Substitutions in an antibody Fv against a PAS domain-containing protein

One arginine stood out in the binding site of the target, a PAS domain-containing protein from Alcaligenaceae: four consecutive CDR-H3 residues of the starting antibody Fv lay against it. All structures and binding outcomes here were computed, and none was measured.

Target sequence: MHSTIDTRMLNIAQEAALHGIGPMSLGEALTAALILNRCDWLRERGYSIAEALDRIGPEWTARLREVERQFYDDVTQARLRFTFEILPHPADSGCFTLRLLEGGQEVGGGQFSTHGKVTRFTDEQSAYDEALATGRSWLVAKQAAVFPELSQ

Starting design: VH: EVQLVQSGAEVKKPGESLKISCKGSGYDFTKFAIGWVRQMPGKGLEWMGYIAPKHLTARYSEKFKVQVTISADKSISTAYLQWSSLKASDTAMYYCARLMQPTKYGVDKEVWGQGTLVTVSS VL: DIVMTQTPLSLSVTPGQPASISCRSSQSLLSFEGENLLHWYLQKPGQSPQLLIYEASNRISGVPDRFSGSGSGTDFTLKISRVEAEDVGVYYCMQKLEFPYTFGQGTKVEIK

In silico complex, binder last:
């Protein structure tokens, strides 16, 4: 169980990682900037690092490193919900099925085939490579969208 | 001078879509959140949500989360409020506002648009 | 959501007389740094709202010193020491402690 200070600081970090610091109070904005290593946010509010540490005070400053560690762990767990897999068709060597997964459940994908009606690949390697590129592109986009402000 | 200029009044029928705009000028659009506020005829003010224009992330009051879409195009310094299917109960004045930001030296000015009257009737 | 309750909802004032508006929140608006995240707005007839007072008591630049805000925690007051004709409109308190930010119902101030 986190302390009350740690819980508040984690909520501030999560909110800033989702929506930025614009509407936050000054103390919250500086706390978020320090946890997320956003020196640009400090500059926007006119603070140096040292001034920001002074402003949030010794009690919150003492918790920054542990809250940063916990927040990064939380980000990693949230992003791990997104995966993809590419399955060869058992009866058709020129066909691959891309499955896009969220929390283990298929949410999208498609067929990549040397026999495709919409897109037809010249060989199996080209079909596989496009399935892979599609899956990787989707994954990067989904993981970035979890906490959009972290993808500076 | 910091200004927010909203698109003009709209008269619509139920079921129609609508996208209204709020163009900012005189400041770095990417540094300030833009909020949307509804005022129903003869009623008070309600926050609908806001958008942080740098990464185009929007936050919604739960009341409005499924009713509207808040977006922005930072290349033209413009925020948007959008309905896919208007209802008569959407009849209201809609304001955009550049939200106040506290700094070491005080607060940056909060600036409001002039409002966009949306009338939805059969 | 934090509920903001204003009293009175309507106020009719003789020019030059004082006016006082109360705002109560359903929970404390005090930040961890001790700031009261309560703001006062005026919406003049036919105009957009304008911020008058931020963080309970700080006047925005250009707001006349006849406007003052006070209070802490859950109870806040806006005072106008001498009401002038240009002060007519609807006054709102708003909390910015947690999203969604919420307004009071408004207090209509009129000259009698």
């Amino acid at each position: 169980m986190h302390s009350t200070i740690d819980t508040r600081m984690l909520n501030i970090a999560q909110e800033a990682a989702l929506h930025g610091i614009g509407p936050m109070s000054l103390g919250e904005a500086l706390t978020a900037a320090l946890i997320l290593n956003r020196c640009d946010w400090l500059r926007e509010r006119g603070y140096s690092i040292a001034e920001a540490l002074d402003r949030i005070g010794p009690e919150w400053t003492a918790r920054l490193r542990e809250v940063e560690r916990q927040f990064y762990d939380d980000v990693t767990q949230a992003r791990l919900r997104f995966t993809f897999e590419i399955l060869p068709h058992p009866a058709d060597s020129g066909c691959f099925t891309l499955r896009l997964l969220e929390g283990g459940q298929e949410v999208g994908g498609g067929q990549f085939s040397t026999h495709g009606k919409v897109t037809r690949f010249t060989d199996e390697q080209s079909a596989y490579d496009e399935a892979l590129a599609t899956g990787r592109s989707w994954l990067v986009a989904k993981q970035a969208a979890v906490f959009p402000e972290l993808s500076q | 001078e910091v200004q927010l200029v909203q698109s003009g009044a709209e008269v619509k029928k139920p079921g129609e879509s609508l996208k209204i705009s709020c163009k900012g000028s005189g400041y770095d659009f990417t540094k300030f959140a833009i909020g949307w506020v509804r005022q129903m005829p003869g009623k008070g003010l309600e926050w609908m949500g806001y958008i942080a224009p740098k990464h185009l992330t929007a936050r919604y009051s739960e009341k409005f989360k499924v009713q509207v879409t808040i977006s922005a195009d930072k290349s033209i310094s413009t925020a948007y409020l959008q309905w896919s299917s208007l209802k008569a109960s959407d009849t209201a004045m809609y304001y955009c506002a550049r939200l106040m930001q506290p700094t070491k030296y005080g607060v940056d000015k909060e600036v409001w648009g002039q409002g966009t009257l949306v009338t939805v009737s059969s | 959501d934090i509920v903001m309750t204003q009293t009175p909802l309507s106020l009719s004032v003789t020019p030059g007389q004082p006016a006082s508006i109360s705002c109560r929140s359903s929970q404390s608006l005090l930040s961890f740094e001790g700031e009261n995240l309560l703001h006062w707005y005026l919406q003049k007839p036919g105009q957009s709202p304008q911020l008058l007072i931020y963080e309970a008591s700080n006047r925005i630049s250009g707001v006349p010193d006849r406007f003052s805000g006070s209070g802490s925690g859950t109870d806040f007051t806006l005072k106008i020491s001498r009401v002038e004709a240009e002060d007519v409109g609807v006054y709102y308190c708003m909390q910015k402690l947690e999203f969604p930010y919420t307004f009071g119902q408004g207090t209509k101030v009129e000259i009698k």

Numbering runs sequentially along each chain rather than by an antibody scheme. Antibody residues carry the prefix VH or VL, and unprefixed residues belong to the target. Each design was compared with its parent, the best design up to that point.

1. VH A58→N replaced a CDR-H2 alanine that only grazed H19. With this substitution, predicted binding came out about equal to that of the parent, which was retained. Asparagine likewise stayed at the margin, although neighbouring VH T57 gained packing against L18 and H19.

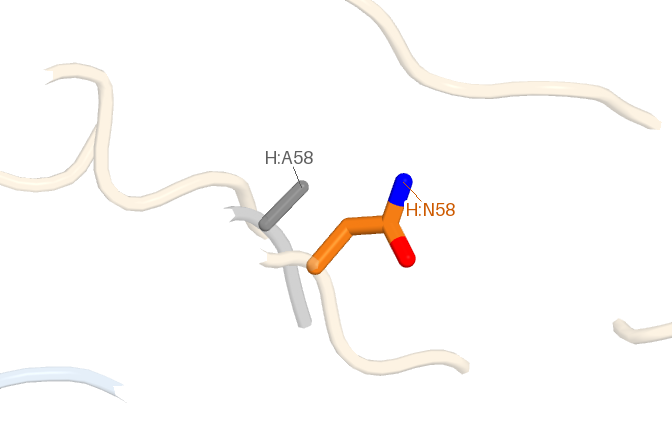
VH A58→N, with the old side chain gray and the new one orange; target residues, blue in close-ups, are too distant to appear here. The close-ups each come from a single predicted structure, whose polar contacts are dashed; the text follows the consensus of the predictions, so the two can differ.

2. VH A52→E put an acid in place of a CDR-H2 alanine in faint contact with H19 and E149. Following the substitution, modelled binding was essentially unaltered, and the parent stood. Glutamate hydrogen-bonded to the G22 backbone, but VH Y50 lost H19 and VH T57 lost contacts with L18 and P148. Gain and losses may have cancelled.

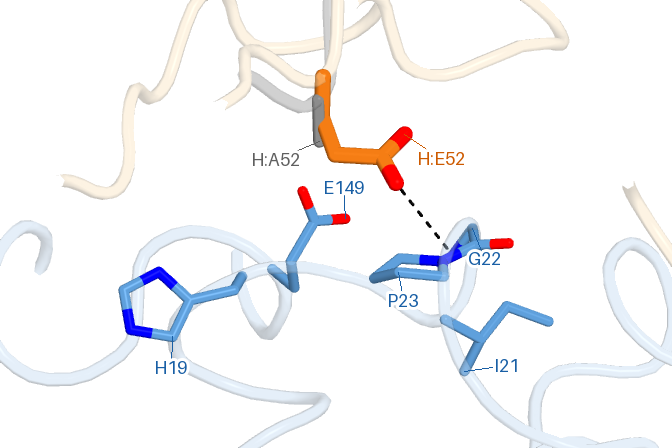
VH A52→E beside target H19, G22, P23 and E149.

3. VH K54→Q and VH K104→W removed two lysines. The first, in CDR-H2, paired with D40 near the like-charged R38. The second, in CDR-H3, paired with E51, lay against G46 and Y47, and shared a backbone hydrogen bond with R45. The pair made for a far worse predicted binder and was dropped. No reliable pose emerged, so contacts could not explain the result, though neither replacement could preserve a salt bridge.

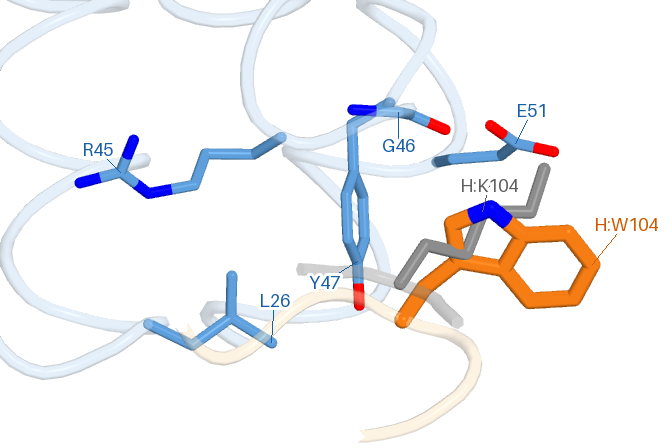
VH K104→W with target R45, G46, Y47 and E51.

4. VL E33→D shortened a CDR-L1 acid that hydrogen-bonded to the G27 backbone and lay against R55 in a salt bridge. In this variant, predicted recognition of the target was better, and it became the parent. Aspartate kept both polar bonds, and VL Y101 gained a hydrogen bond to the P23 backbone. The salt bridge from VH K54 to D40 and the hydrogen bond from VH Q101 to R45 disappeared. The shorter acid may have held its partners at less cost in flexibility.

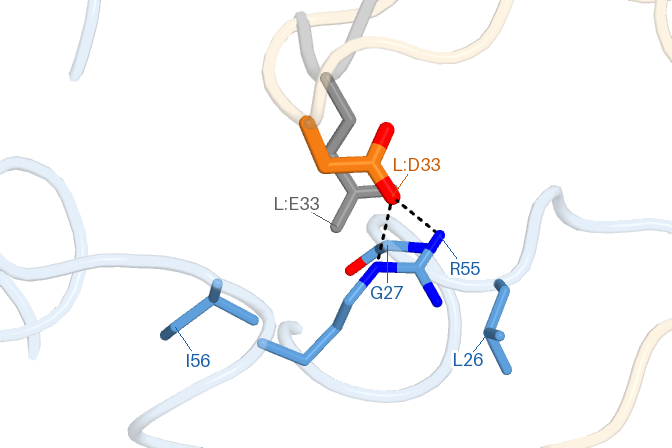
VL E33→D near target G27, R55 and I56.

5. VH P102→V replaced a CDR-H3 proline that rested on S25 and L26 and bonded to R45 through its backbone. The substitution was predicted to leave the Fv binding about as tightly, and the parent was kept. Valine retained only the L26 contact, suggesting that a small hydrophobic group there sufficed.

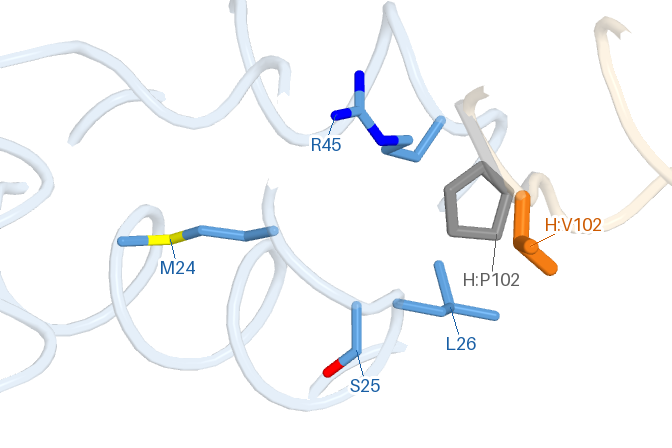
VH P102→V with target S25, L26 and R45.

6. VH T103→V changed a CDR-H3 threonine lying against R45, and VL D33→S removed the acid that engaged G27 and R55. This variant bound less tightly than the parent in the prediction and was set aside. Valine still met R45, whereas serine scarcely reached either of the aspartate's partners. Those lost bonds were a plausible cause, but neither substitution was tested alone.

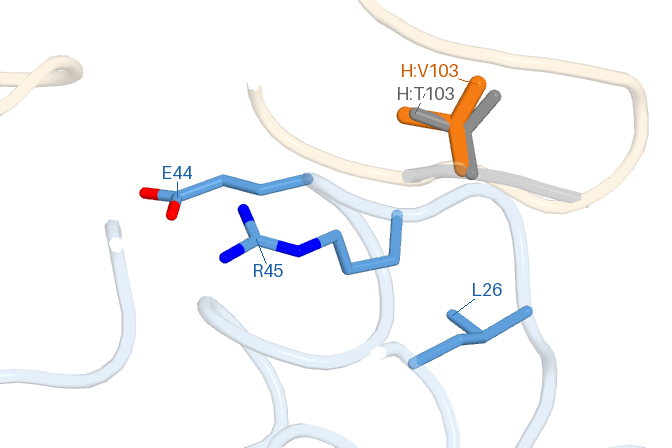
VH T103→V beside target L26, E44 and R45.

7. VH K54→R and VH K104→R exchanged the lysine near R38 and the lysine paired with E51 for arginines. With both, computed binding came out level with the parent, which stayed. VH R54 remained near R38, while VH R104 kept the lysine's contacts and added a hydrogen bond to the G46 backbone. Conserved charge probably accounted for the tolerance.

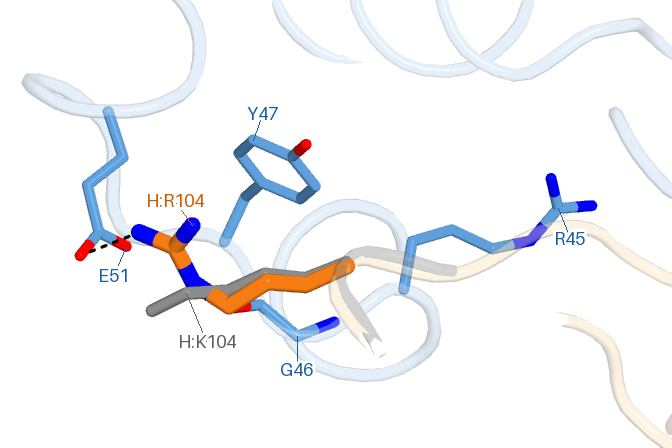
VH K104→R with target R45, G46, Y47 and E51.

8. VL D33→W placed a large aromatic where aspartate had bonded to G27 and R55. Following this substitution, predicted binding was about the same, and the aspartate was retained. Tryptophan spread over G27, E28, I56 and W60 and hydrogen-bonded to the I56 backbone. VL E35 gained hydrogen bonds to S25 and G27, while VL F32 lost packing on G27 and I56. The new contacts apparently offset the missing salt bridge.

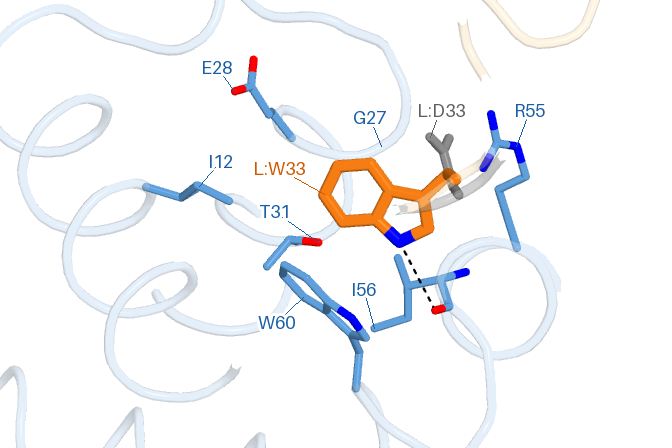
VL D33→W among target G27, E28, R55, I56 and W60.

9. VL D33→N neutralized the acid paired with R55, and VL Y101→N removed the CDR-L3 tyrosine that lay on P23 and bonded to its backbone. Against the target, these made for a worse modelled binder and were not kept. VL N33 hydrogen-bonded to R55 without a charge pair, and VL N101 found no stable partner. Either loss could have contributed.

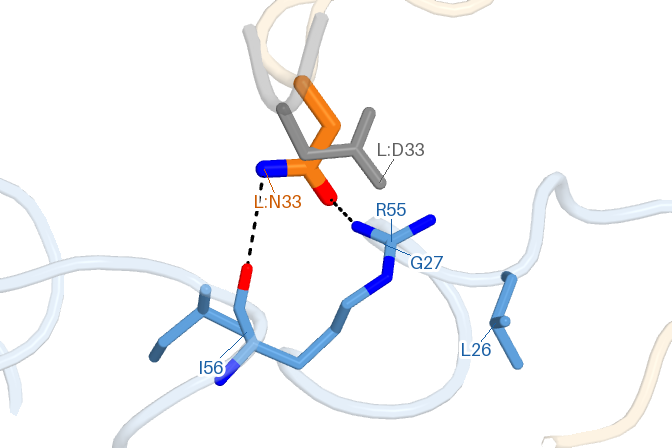
VL D33→N near target G27, R55 and I56.

10. VH Q101→Y enlarged a CDR-H3 residue in contact with G22 and R45, while VL D33→E restored the longer acid at G27 and R55. In this variant, predicted recognition was far poorer, and the parent stood. Tyrosine met E44 and R45 but not G22, and glutamate kept only the salt bridge. VH K104 also lost its packing on G46. Reversing design 4 probably explained part of the decline, and its size suggested a further cost from the bulky tyrosine.

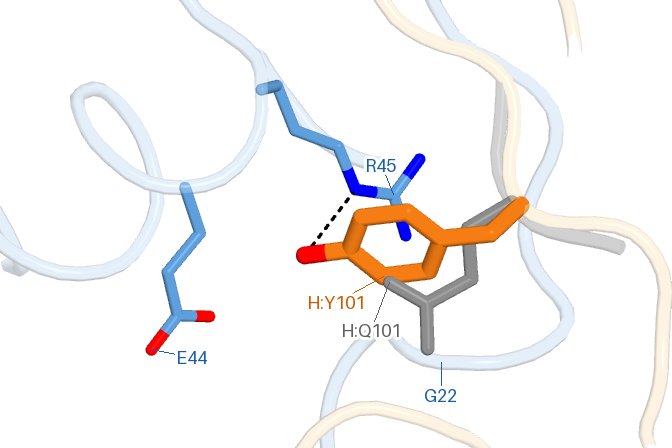
VH Q101→Y with target G22, E44 and R45.

11. VH L99→I altered a CDR-H3 leucine that hardly reached P23, and VH P102→V again replaced the proline on S25, L26 and R45. The pair was predicted to leave the Fv binding more tightly, and both were carried forward. Isoleucine packed against P23 and valine against L26. Because valine alone had been neutral in design 5, the gain likely came from isoleucine, whose branching may have fitted the target proline better.

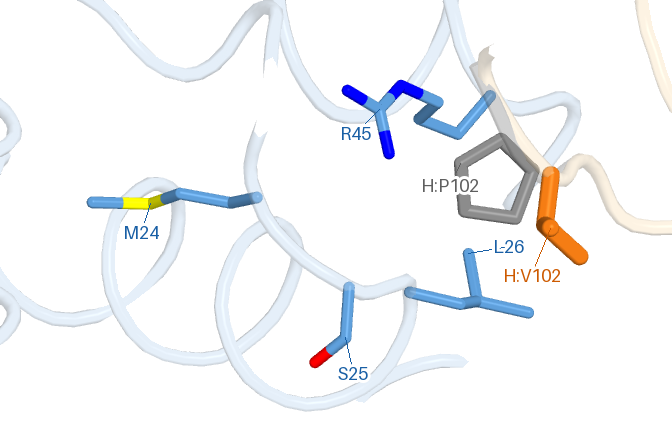
VH P102→V beside target M24, S25, L26 and R45.

12. VH Y50→I and VH R59→Y changed two CDR-H2 residues: a tyrosine on P23, and an arginine that touched H19 and formed a salt bridge with E15. This variant was computed to bind less tightly than the parent and was discarded. Isoleucine made no lasting contact, and the new tyrosine kept only H19. Lost packing, the lost charge pair or both may have been responsible.

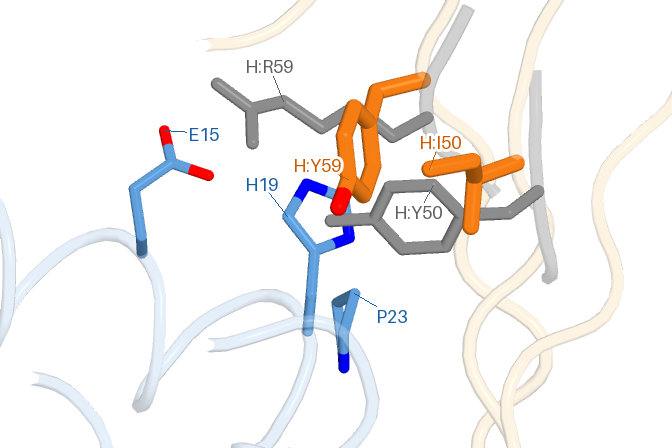
VH R59→Y and VH Y50→I with target E15, H19 and P23.

13. VH L56→A trimmed a CDR-H2 leucine with no persistent target contact, and VL Y101→W enlarged the aromatic on P23. With these substitutions, predicted binding came out stronger, giving a new parent. Tryptophan stayed on P23 without the hydrogen bond, and alanine remained out of contact. VH K54 gained a salt bridge with E149, and VH Y50 and VH T57 gained contacts with H19, although some packing faded, including that of VH I99 on P23. The broader ring or a resettled CDR-H2 could have helped; their effects were not separated.

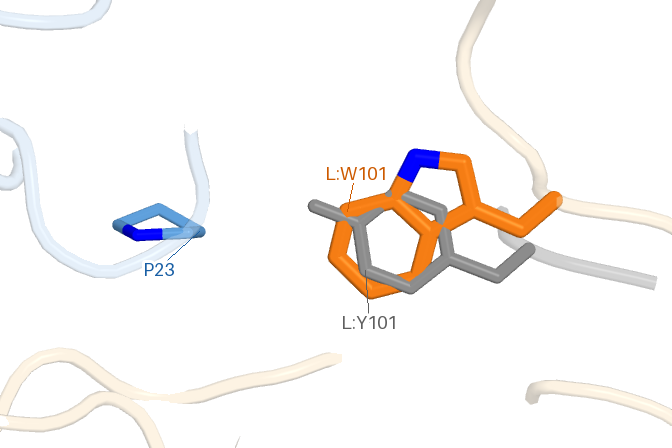
VL Y101→W beside target P23.

14. VH R59→P removed the arginine paired with E15, and VH I99→L reverted an isoleucine that now only brushed G22 and P23. Following these substitutions, modelled binding was reduced, and neither was adopted. Proline touched H19 instead of E15, leucine barely reached P23, and the H19 contacts gained in design 13 were lost. As in design 12, weakening accompanied loss of the E15 salt bridge, but the reversion may also have mattered.

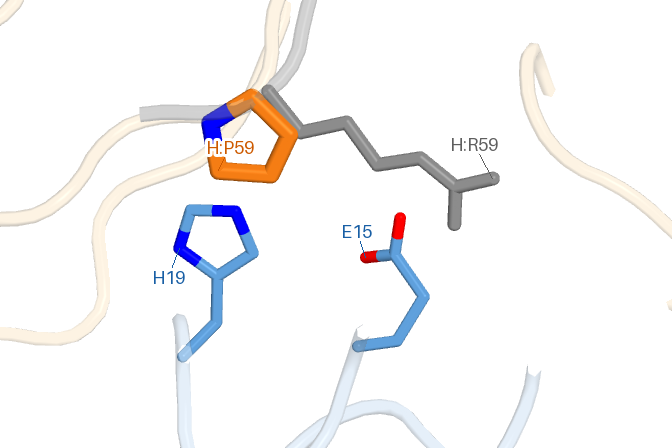
VH R59→P with target E15 and H19.

15. VH K104→R changed the lysine paired with E51, and VH Y105→N replaced a CDR-H3 tyrosine that skimmed G46. Together they made for an essentially unchanged predicted binder, so the parent remained. Arginine reproduced its contacts from design 7, and asparagine had no regular partner, suggesting that the ring had contributed little.

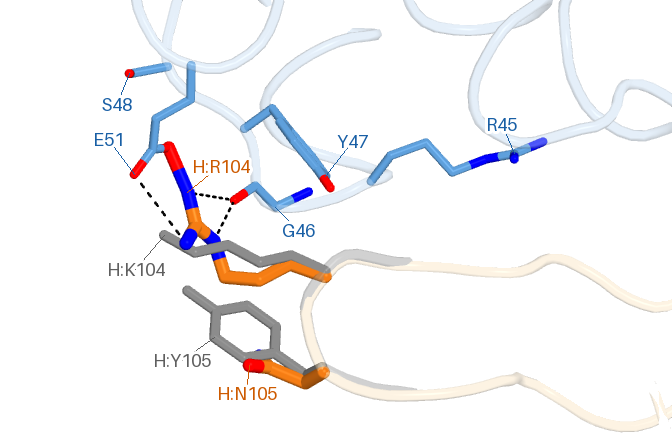
VH K104→R and VH Y105→N near target R45, G46, Y47 and E51.

Design 13 was the best overall and was predicted to bind far better than the start, with a confidently modelled interface. It carried VH L56→A, VH L99→I, VH P102→V, VL E33→D and VL Y101→W.

Final design: VH: EVQLVQSGAEVKKPGESLKISCKGSGYDFTKFAIGWVRQMPGKGLEWMGYIAPKHATARYSEKFKVQVTISADKSISTAYLQWSSLKASDTAMYYCARIMQVTKYGVDKEVWGQGTLVTVSS VL: DIVMTQTPLSLSVTPGQPASISCRSSQSLLSFDGENLLHWYLQKPGQSPQLLIYEASNRISGVPDRFSGSGSGTDFTLKISRVEAEDVGVYYCMQKLEFPWTFGQGTKVEIK

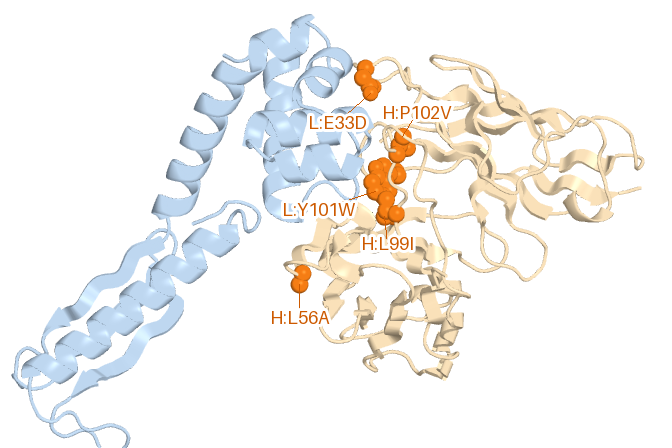
The final complex, with the target pale blue, the Fv pale orange and side chains that differ from the start as orange spheres.

The predictions favored nonpolar packing around the target's P23 loop, flanked by complementary charges. Aromatics at VH 50 and VL 101 covered P23, isoleucine appeared preferable to leucine at nearby VH 99, and either proline or valine at VH 102 served against L26. The favored charges were arginine at VH 59 for E15, lysine or arginine at VH 104 for E51, and acids at VL 33 and the unvaried VL 35 for R55. At VL 33, aspartate outperformed glutamate, while tryptophan matched aspartate, apparently through packing. VH 101 to 104 held R45 through packing and backbone hydrogen bonds.

The predictions disfavored designs that gave up these charge pairs without compensating contacts, shrank the aromatics on P23, or put tyrosine in place of glutamine at VH 101. Each of these cautions rested on paired substitutions, so the cost of any one change remained an inference.